Mutational analysis of a minibinder against a PemK/MazF family toxin

The target was a PemK/MazF family toxin from a type II toxin-antitoxin system of a candidate division KSB1 bacterium, possibly a single domain of that protein. Its site was a largely hydrophobic surface of strands and loops, with small contributions from helices. All structures were computed, and the effects on binding are estimates that have not been tested experimentally.

Target sequence: MKSLRIRRGEIYLAQLFEFPHEDETAVGKERPVLVVQNDEDNDNQHYPFVIVAPFSTKKLDRVYKQDVALKAGEGGLGSDSKILLGILRTILKSDLIRRLGKLNKQRLEEVNIKLFRELGFLER

Starting binder sequence: DDDDEDRMKLFKDFALAKRLKGKAQKRLARKMLKKLKRARKKLKKQQRKVKKQMKKHPSQKLKYQAQYVVLMIRFEHYTVMARVHKRMLKQ

A model of the two together, with the target as the first chain:
């Protein structure tokens, strides 16, 4: 039943059991996440992991250098939000519930640059 | 290499633990938690060594940063596996 085809740059509703939600209660514990993992691993049926970055709709006046701010309507999300690239997480592919949308090419390129910085590949 | 064989065996036993039930599942989960604790400790030690090499050899920063990222990802795999096995013990 849960044969989701996962692509990098897609946004999913995910079950985040142990992910801290600074501004939210634990009710439902479902959060939108951006898939940042390469598609070779996404397609591998024997690899149960996926690397994701969560979204937040809280404290939108405080967008840090590693965050990417989105407007309502982008990626299938109904509210203004930010992608928290500073708190990447590995979760199980089975924790992905359903696809919400995807980033356009320009936004994914912005994410890629900020991931390189967050992971220490850029001078600064 | 030997680390890749160790990783594949851990993934195999992870899949087996998800299929087991009852006492057998809990027994394997306890064994897996011990192995994962040691594997994570080894990875932390390796991370520190890579950080030291990066400071000693700034002209090779990209090489060591790539190694560090691989170790970080492997550490997260074992952390996720450990969380699953801990839940099996709470049933």

The 91-residue binder initially engaged the target through helices 1 and 3. On helix 1, F11 lay against target F49 and F14 against target L92. Helix 3 ran from target L119, G120 and F121, across Y47, F49, T90 and L92, to F17. Each variant was made from, and compared with, the parent sequence, meaning the best design up to that point. Residues below belong to the binder unless marked as the target's.

According to the prediction, the K61->R variant bound the target better than the parent sequence. On helix 3, lysine had only grazed target G120 and E123. Arginine formed a hydrogen bond to the G120 backbone and a salt bridge with E123, probably because its guanidinium group reaches further and offers more donors. R61 was carried forward.

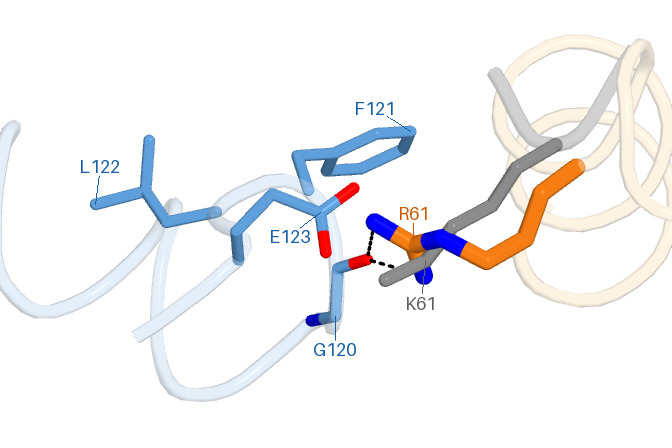
K61->R beside target G120, F121, L122 and E123, with the old side chain in gray, the new one in orange and target residues in blue. The close-ups each come from a single predicted structure, whose polar contacts are dashed; a bond that most other predictions lack is treated as absent in the text.

The binder was next altered by F14->I and R61->M. Its predicted grip was greatly loosened, and no reliable bound arrangement emerged. F14 had rested on target P48 and L92, while R61 had made the polar contacts with target G120 and E123. Isoleucine lacks the broad ring and methionine the charged donor group, so either loss could have been responsible. Neither mutation was kept.

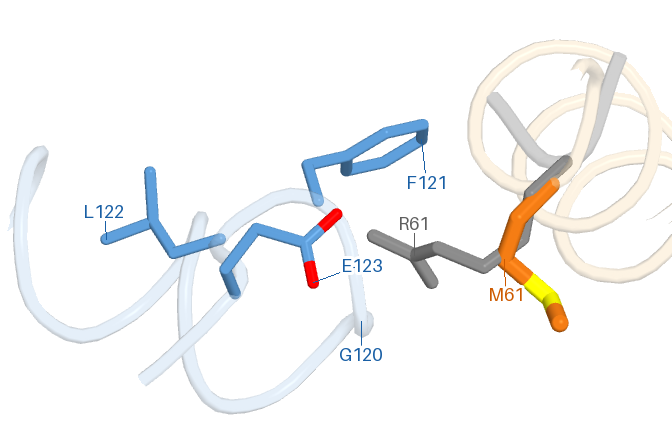
R61->M near target G120, F121 and E123, with the variant laid onto the parent's pose.

Relative to the parent sequence, R7->Y with H77->N made a far better predicted binder. On helix 1, R7 had had no stable contact, and tyrosine only brushed target Y47. On helix 3, asparagine preserved histidine's hydrogen bond to target Y47 and its contact with target F49, but no longer packed against Y47. The contacts did not explain so large a gain, and this variant alone could not apportion it. Both mutations entered the parent sequence.

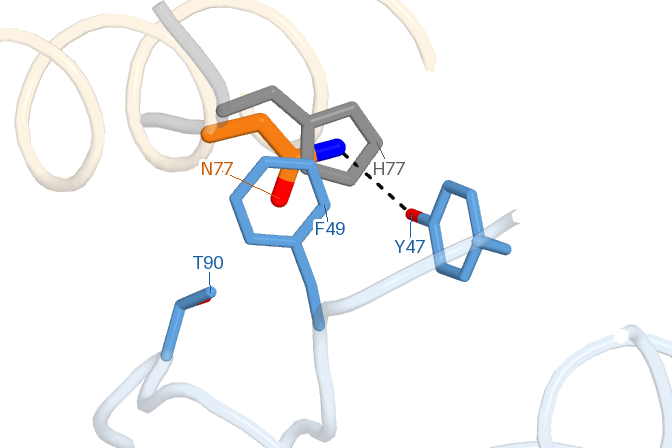
H77->N among target Y47, F49 and T90.

For K18->R, the likely result was no change in binding. Lysine on helix 1 had made no persistent contact, whereas arginine hydrogen-bonded to target S94. Such a peripheral bond may gain little over bonds to water. K18 was retained.

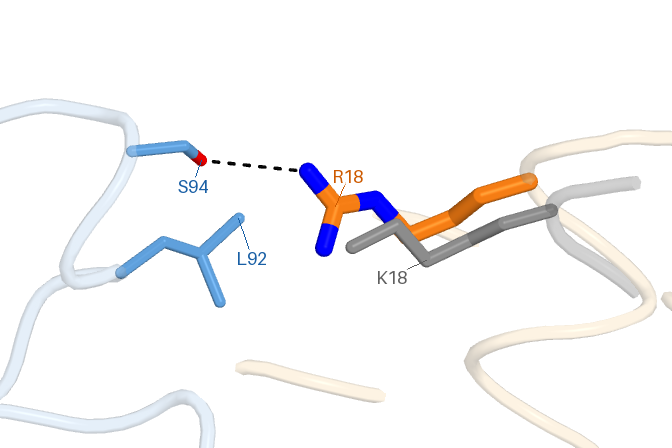
K18->R near target L92 and S94.

The variant with Y7->F and N77->H was predicted to bind worse than the parent. Phenylalanine skimmed target F49 instead of Y47. Histidine kept the hydrogen bond to target Y47 and touched target T90 as well as F49. The binder shifted: F11 gained target P48, and A66 and V69 gained target L119, but F14 left target P48 and L92, and R61 lost its bond to the target G120 backbone. These losses may have outweighed the gains, and both mutations were discarded.

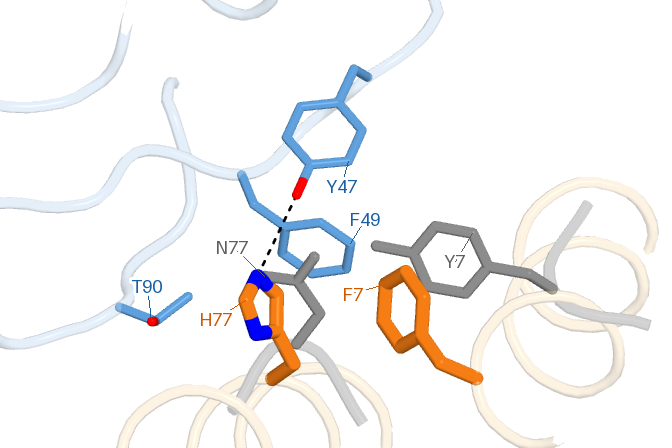
N77->H and Y7->F with target Y47, F49 and T90.

The mutation R83->E left the modeled grip about as it was. Arginine on helix 3 had lacked a steady partner, and glutamate only just reached target F19. Tolerance of a charge reversal suggested that this position contributed little. The parent was unchanged.

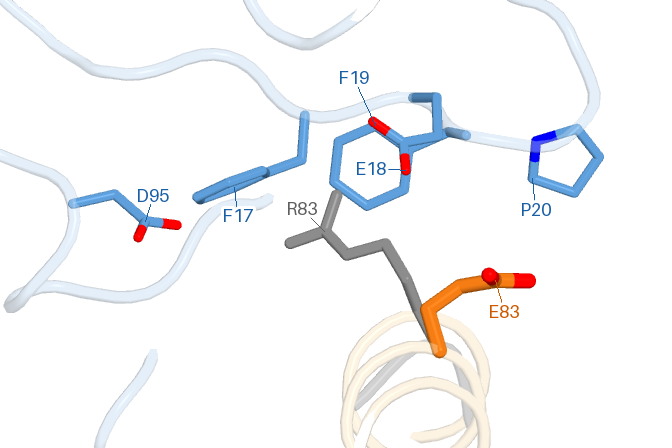
R83->E near target F17, E18, F19, P20 and D95.

V80->S made the design a far poorer binder in the prediction, with no dependable pose on the target. Valine on helix 3 had nestled against target F49, T90 and L92. The smaller, polar serine presumably left this mostly nonpolar patch unfilled and was costly to bury. V80 was retained.

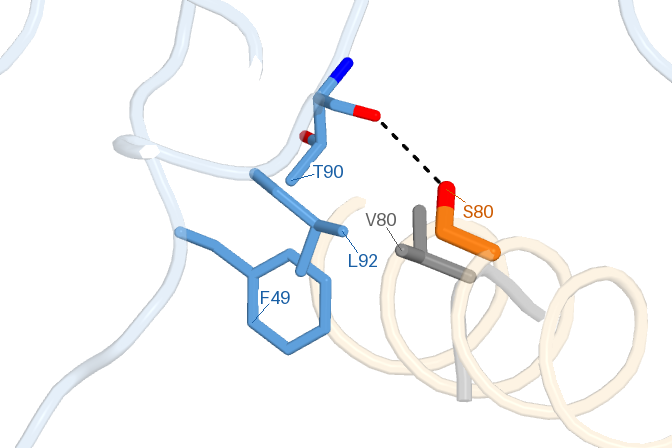
V80->S facing target F49, T90 and L92.

N77->V likely meant much worse binding. Valine still contacted target F49 but could not form asparagine's hydrogen bond to target Y47. On helix 1, F11 gained target P48, and F14 gained target F49 while losing L92. Hydrophobic contact apparently could not replace the polar interaction, and the mutation was rejected.

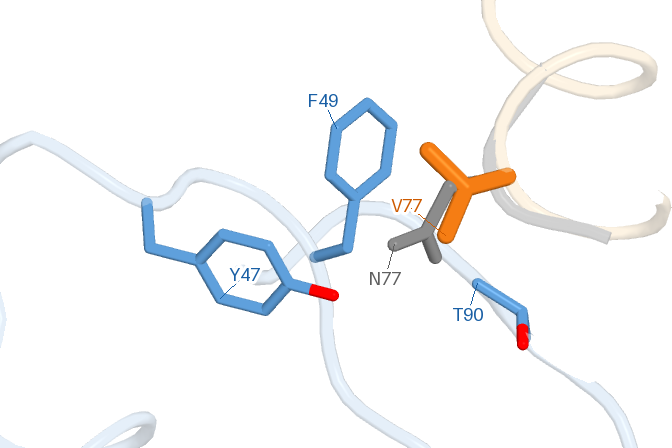
N77->V beside target Y47, F49 and T90.

The F11->I variant was computed to bind better than the parent sequence. Phenylalanine on helix 1 had lain against target Y47 and F49. Isoleucine held both and added the intervening P48, suggesting that a compact, branched side chain fitted this stretch more closely than a flat ring. I11 was carried forward.

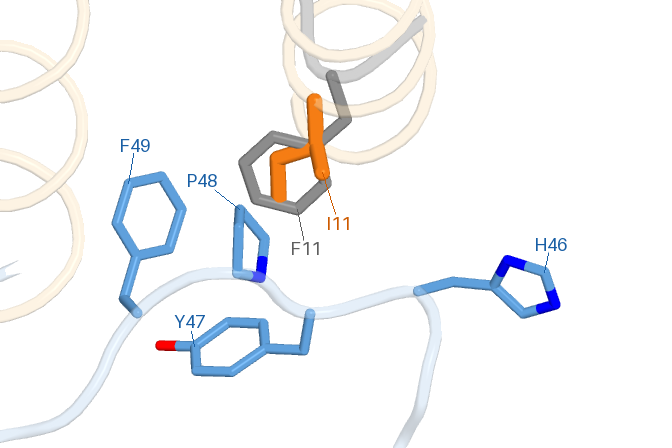
F11->I alongside target H46, Y47, P48 and F49.

N77->H was then introduced alone, and the predicted grip loosened greatly. Histidine retained the hydrogen bond to target Y47 and packed against target Y47 and F49. R87 gained target F17, but I11 lost target Y47 and P48, perhaps because the bulkier ring crowded this shared patch. N77 was kept, and the result implied that H77->N had supplied much of the earlier paired gain.

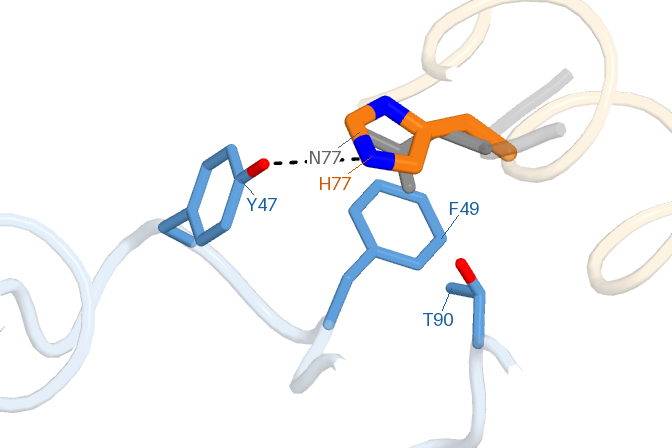
N77->H with target Y47, F49 and T90.

Y7->M with R83->M gave a binder predicted to be roughly equivalent to the parent. Position 7 lost its faint contact with target Y47. Position 83, which had skirted target F19 and P20, now skirted only F19. R87 gained target F17, and I11 lost target Y47. Both mutated positions appeared marginal to the interface, and neither change was adopted.

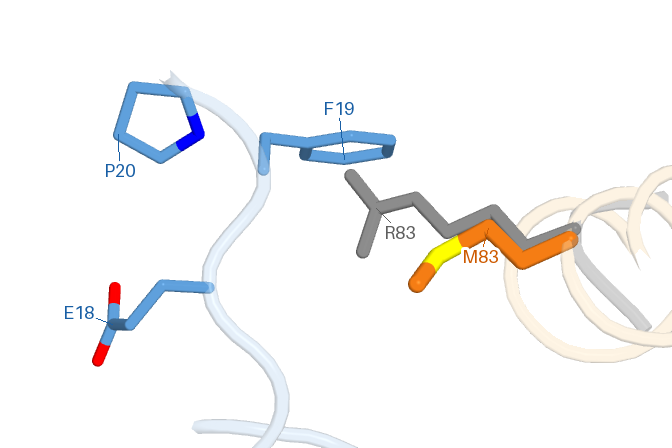
R83->M near target E18, F19 and P20.

For K12->A, essentially no change in binding was expected. Although position 12 adjoined I11 on helix 1, neither lysine nor alanine engaged the target consistently. K12 remained.

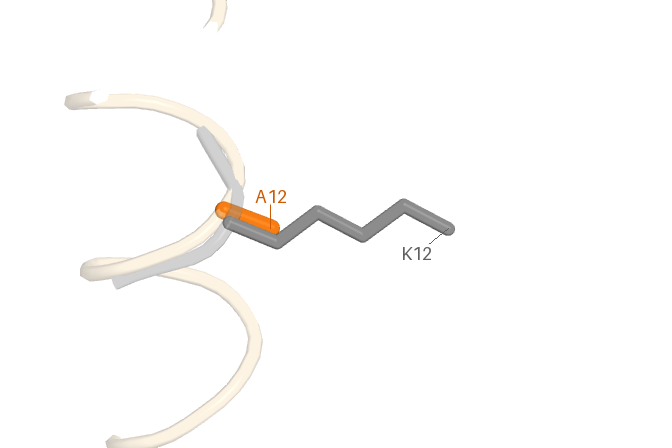
K12->A, with no target residue close enough to be drawn.

According to the prediction, the A15->V variant bound about as well as the parent. Alanine on helix 1 had made no lasting contact, while valine reached target P48 and F14 gained target F49. The extra packing brought no evident benefit, possibly because I11 and F14 already covered P48. The mutation was not kept.

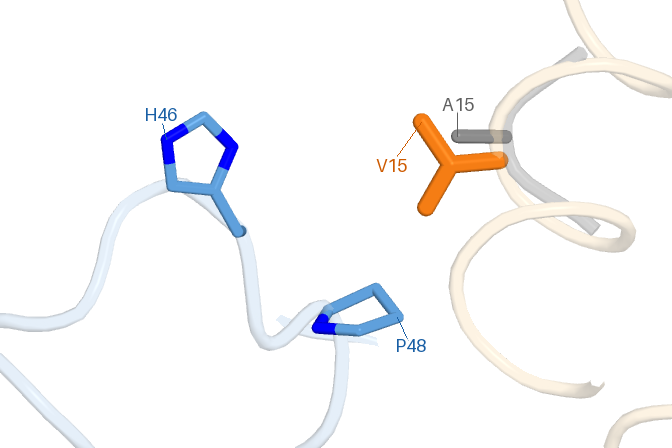
A15->V near target H46 and P48.

The binder was altered by K18->R and Q46->N, and its computed grip held about steady. Lysine had lightly touched target L92 and S94, and arginine again hydrogen-bonded to S94. Position 46, on helix 2, had no regular target contact with either amide. R87 gained target F17, but the parent was retained.

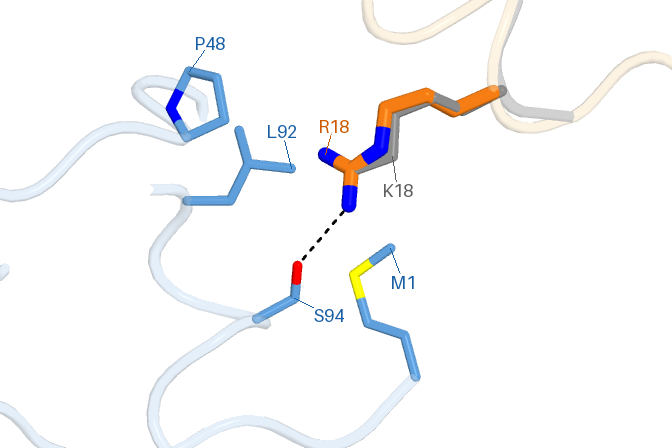
K18->R near target M1, P48, L92 and S94.

Relative to the parent sequence, K86->R produced a comparable predicted binder. The exchange conserved a positive charge on helix 3, where neither side chain had a stable target partner. It was not carried forward.

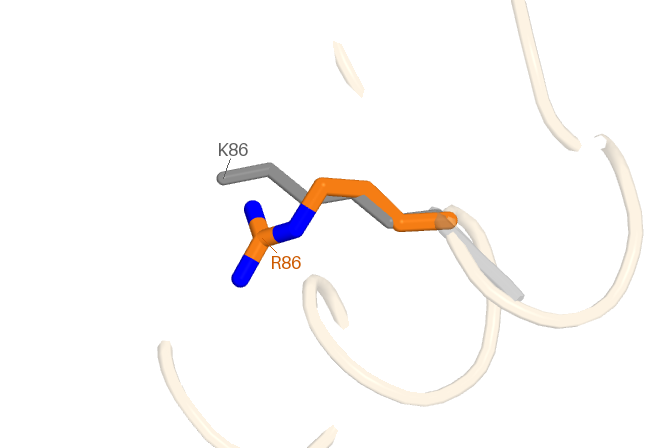
K86->R, with no target residue within drawing range.

K18->R alone, now in the parent containing I11, likely left binding unchanged. A hydrogen bond to target S94 once more replaced lysine's glancing contact with target L92 and S94. The bond was thus reproducible but of little apparent value, and K18 stayed.

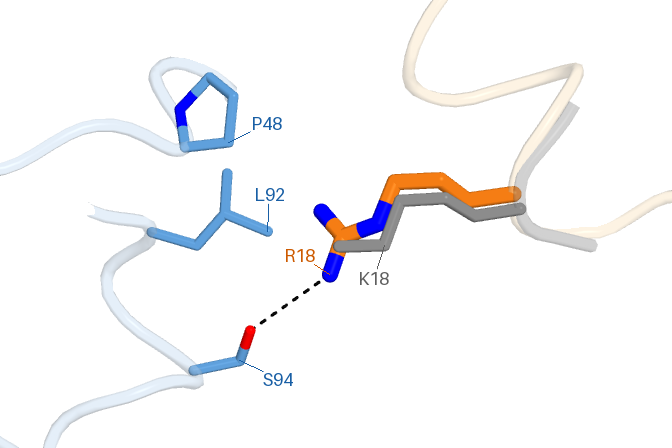
K18->R beside target P48, L92 and S94.

The variant with V70->A and H85->L was predicted to bind much like the parent. Neither helix 3 position contacted the target steadily before or after, which probably explained the tolerance of a smaller side chain at 70 and a more hydrophobic one at 85. Neither mutation was adopted.

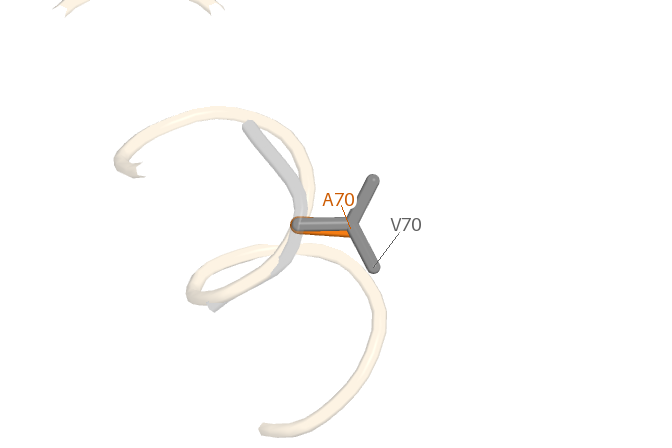
V70->A, with no target residue near enough to be shown.

The mutation L62->I kept the modeled grip about the same. Both isomers packed against target F121 from helix 3, suggesting that the ring accepted either aliphatic shape. Further along the helix, R83 gained packing and a salt bridge with target E18, without a net advantage. L62 was retained.

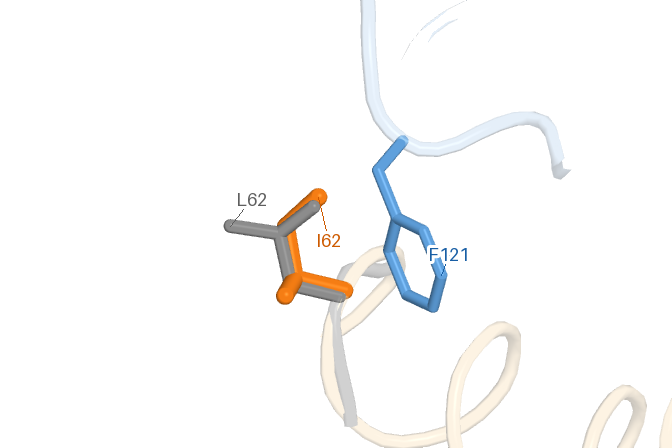
L62->I against target F121.

The best design overall carried R7->Y, F11->I, K61->R and H77->N. It was predicted to bind far better than the starting design, and its interface was modeled with confidence.

Final binder sequence: DDDDEDYMKLIKDFALAKRLKGKAQKRLARKMLKKLKRARKKLKKQQRKVKKQMKKHPSQRLKYQAQYVVLMIRFENYTVMARVHKRMLKQ

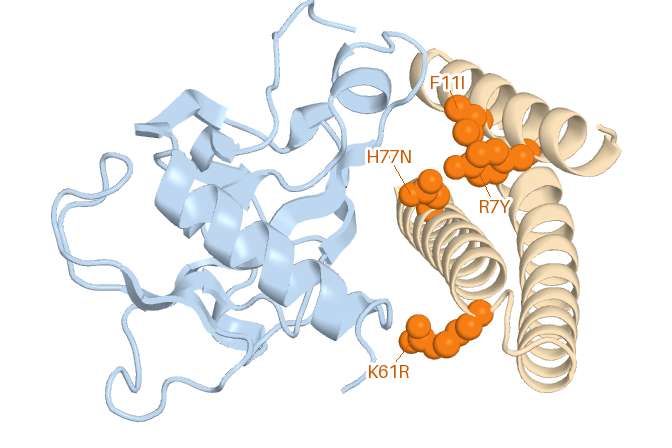
The final complex, with the target in pale blue, the binder in pale orange and side chains that differ from the start as orange spheres.

The predictions favored a binder that closely covered target Y47, P48, F49, T90 and L92. This called for a nonpolar side chain such as valine at 80, isoleucine in preference to phenylalanine at 11, and a small hydrogen-bonding residue at 77, where asparagine paired with target Y47. F14 on target P48 and L92, I73 on target I51 and M81 on target F49 completed the patch, although none was tested alone. At the other end of the site, L62, Q65, A66 and V69 gathered around target F121, with leucine or isoleucine acceptable at 62. Q65 and R61 hydrogen-bonded to the backbone of target L119 and G120, respectively. Arginine was preferred to lysine at 61, though its salt bridge with target E123 did not persist in the final model. The changes to avoid were serine at 80, histidine or valine at 77, and the combination of F14->I with R61->M. Added contacts from positions 15, 18 and 83, and substitutions away from the interface, offered no predicted advantage.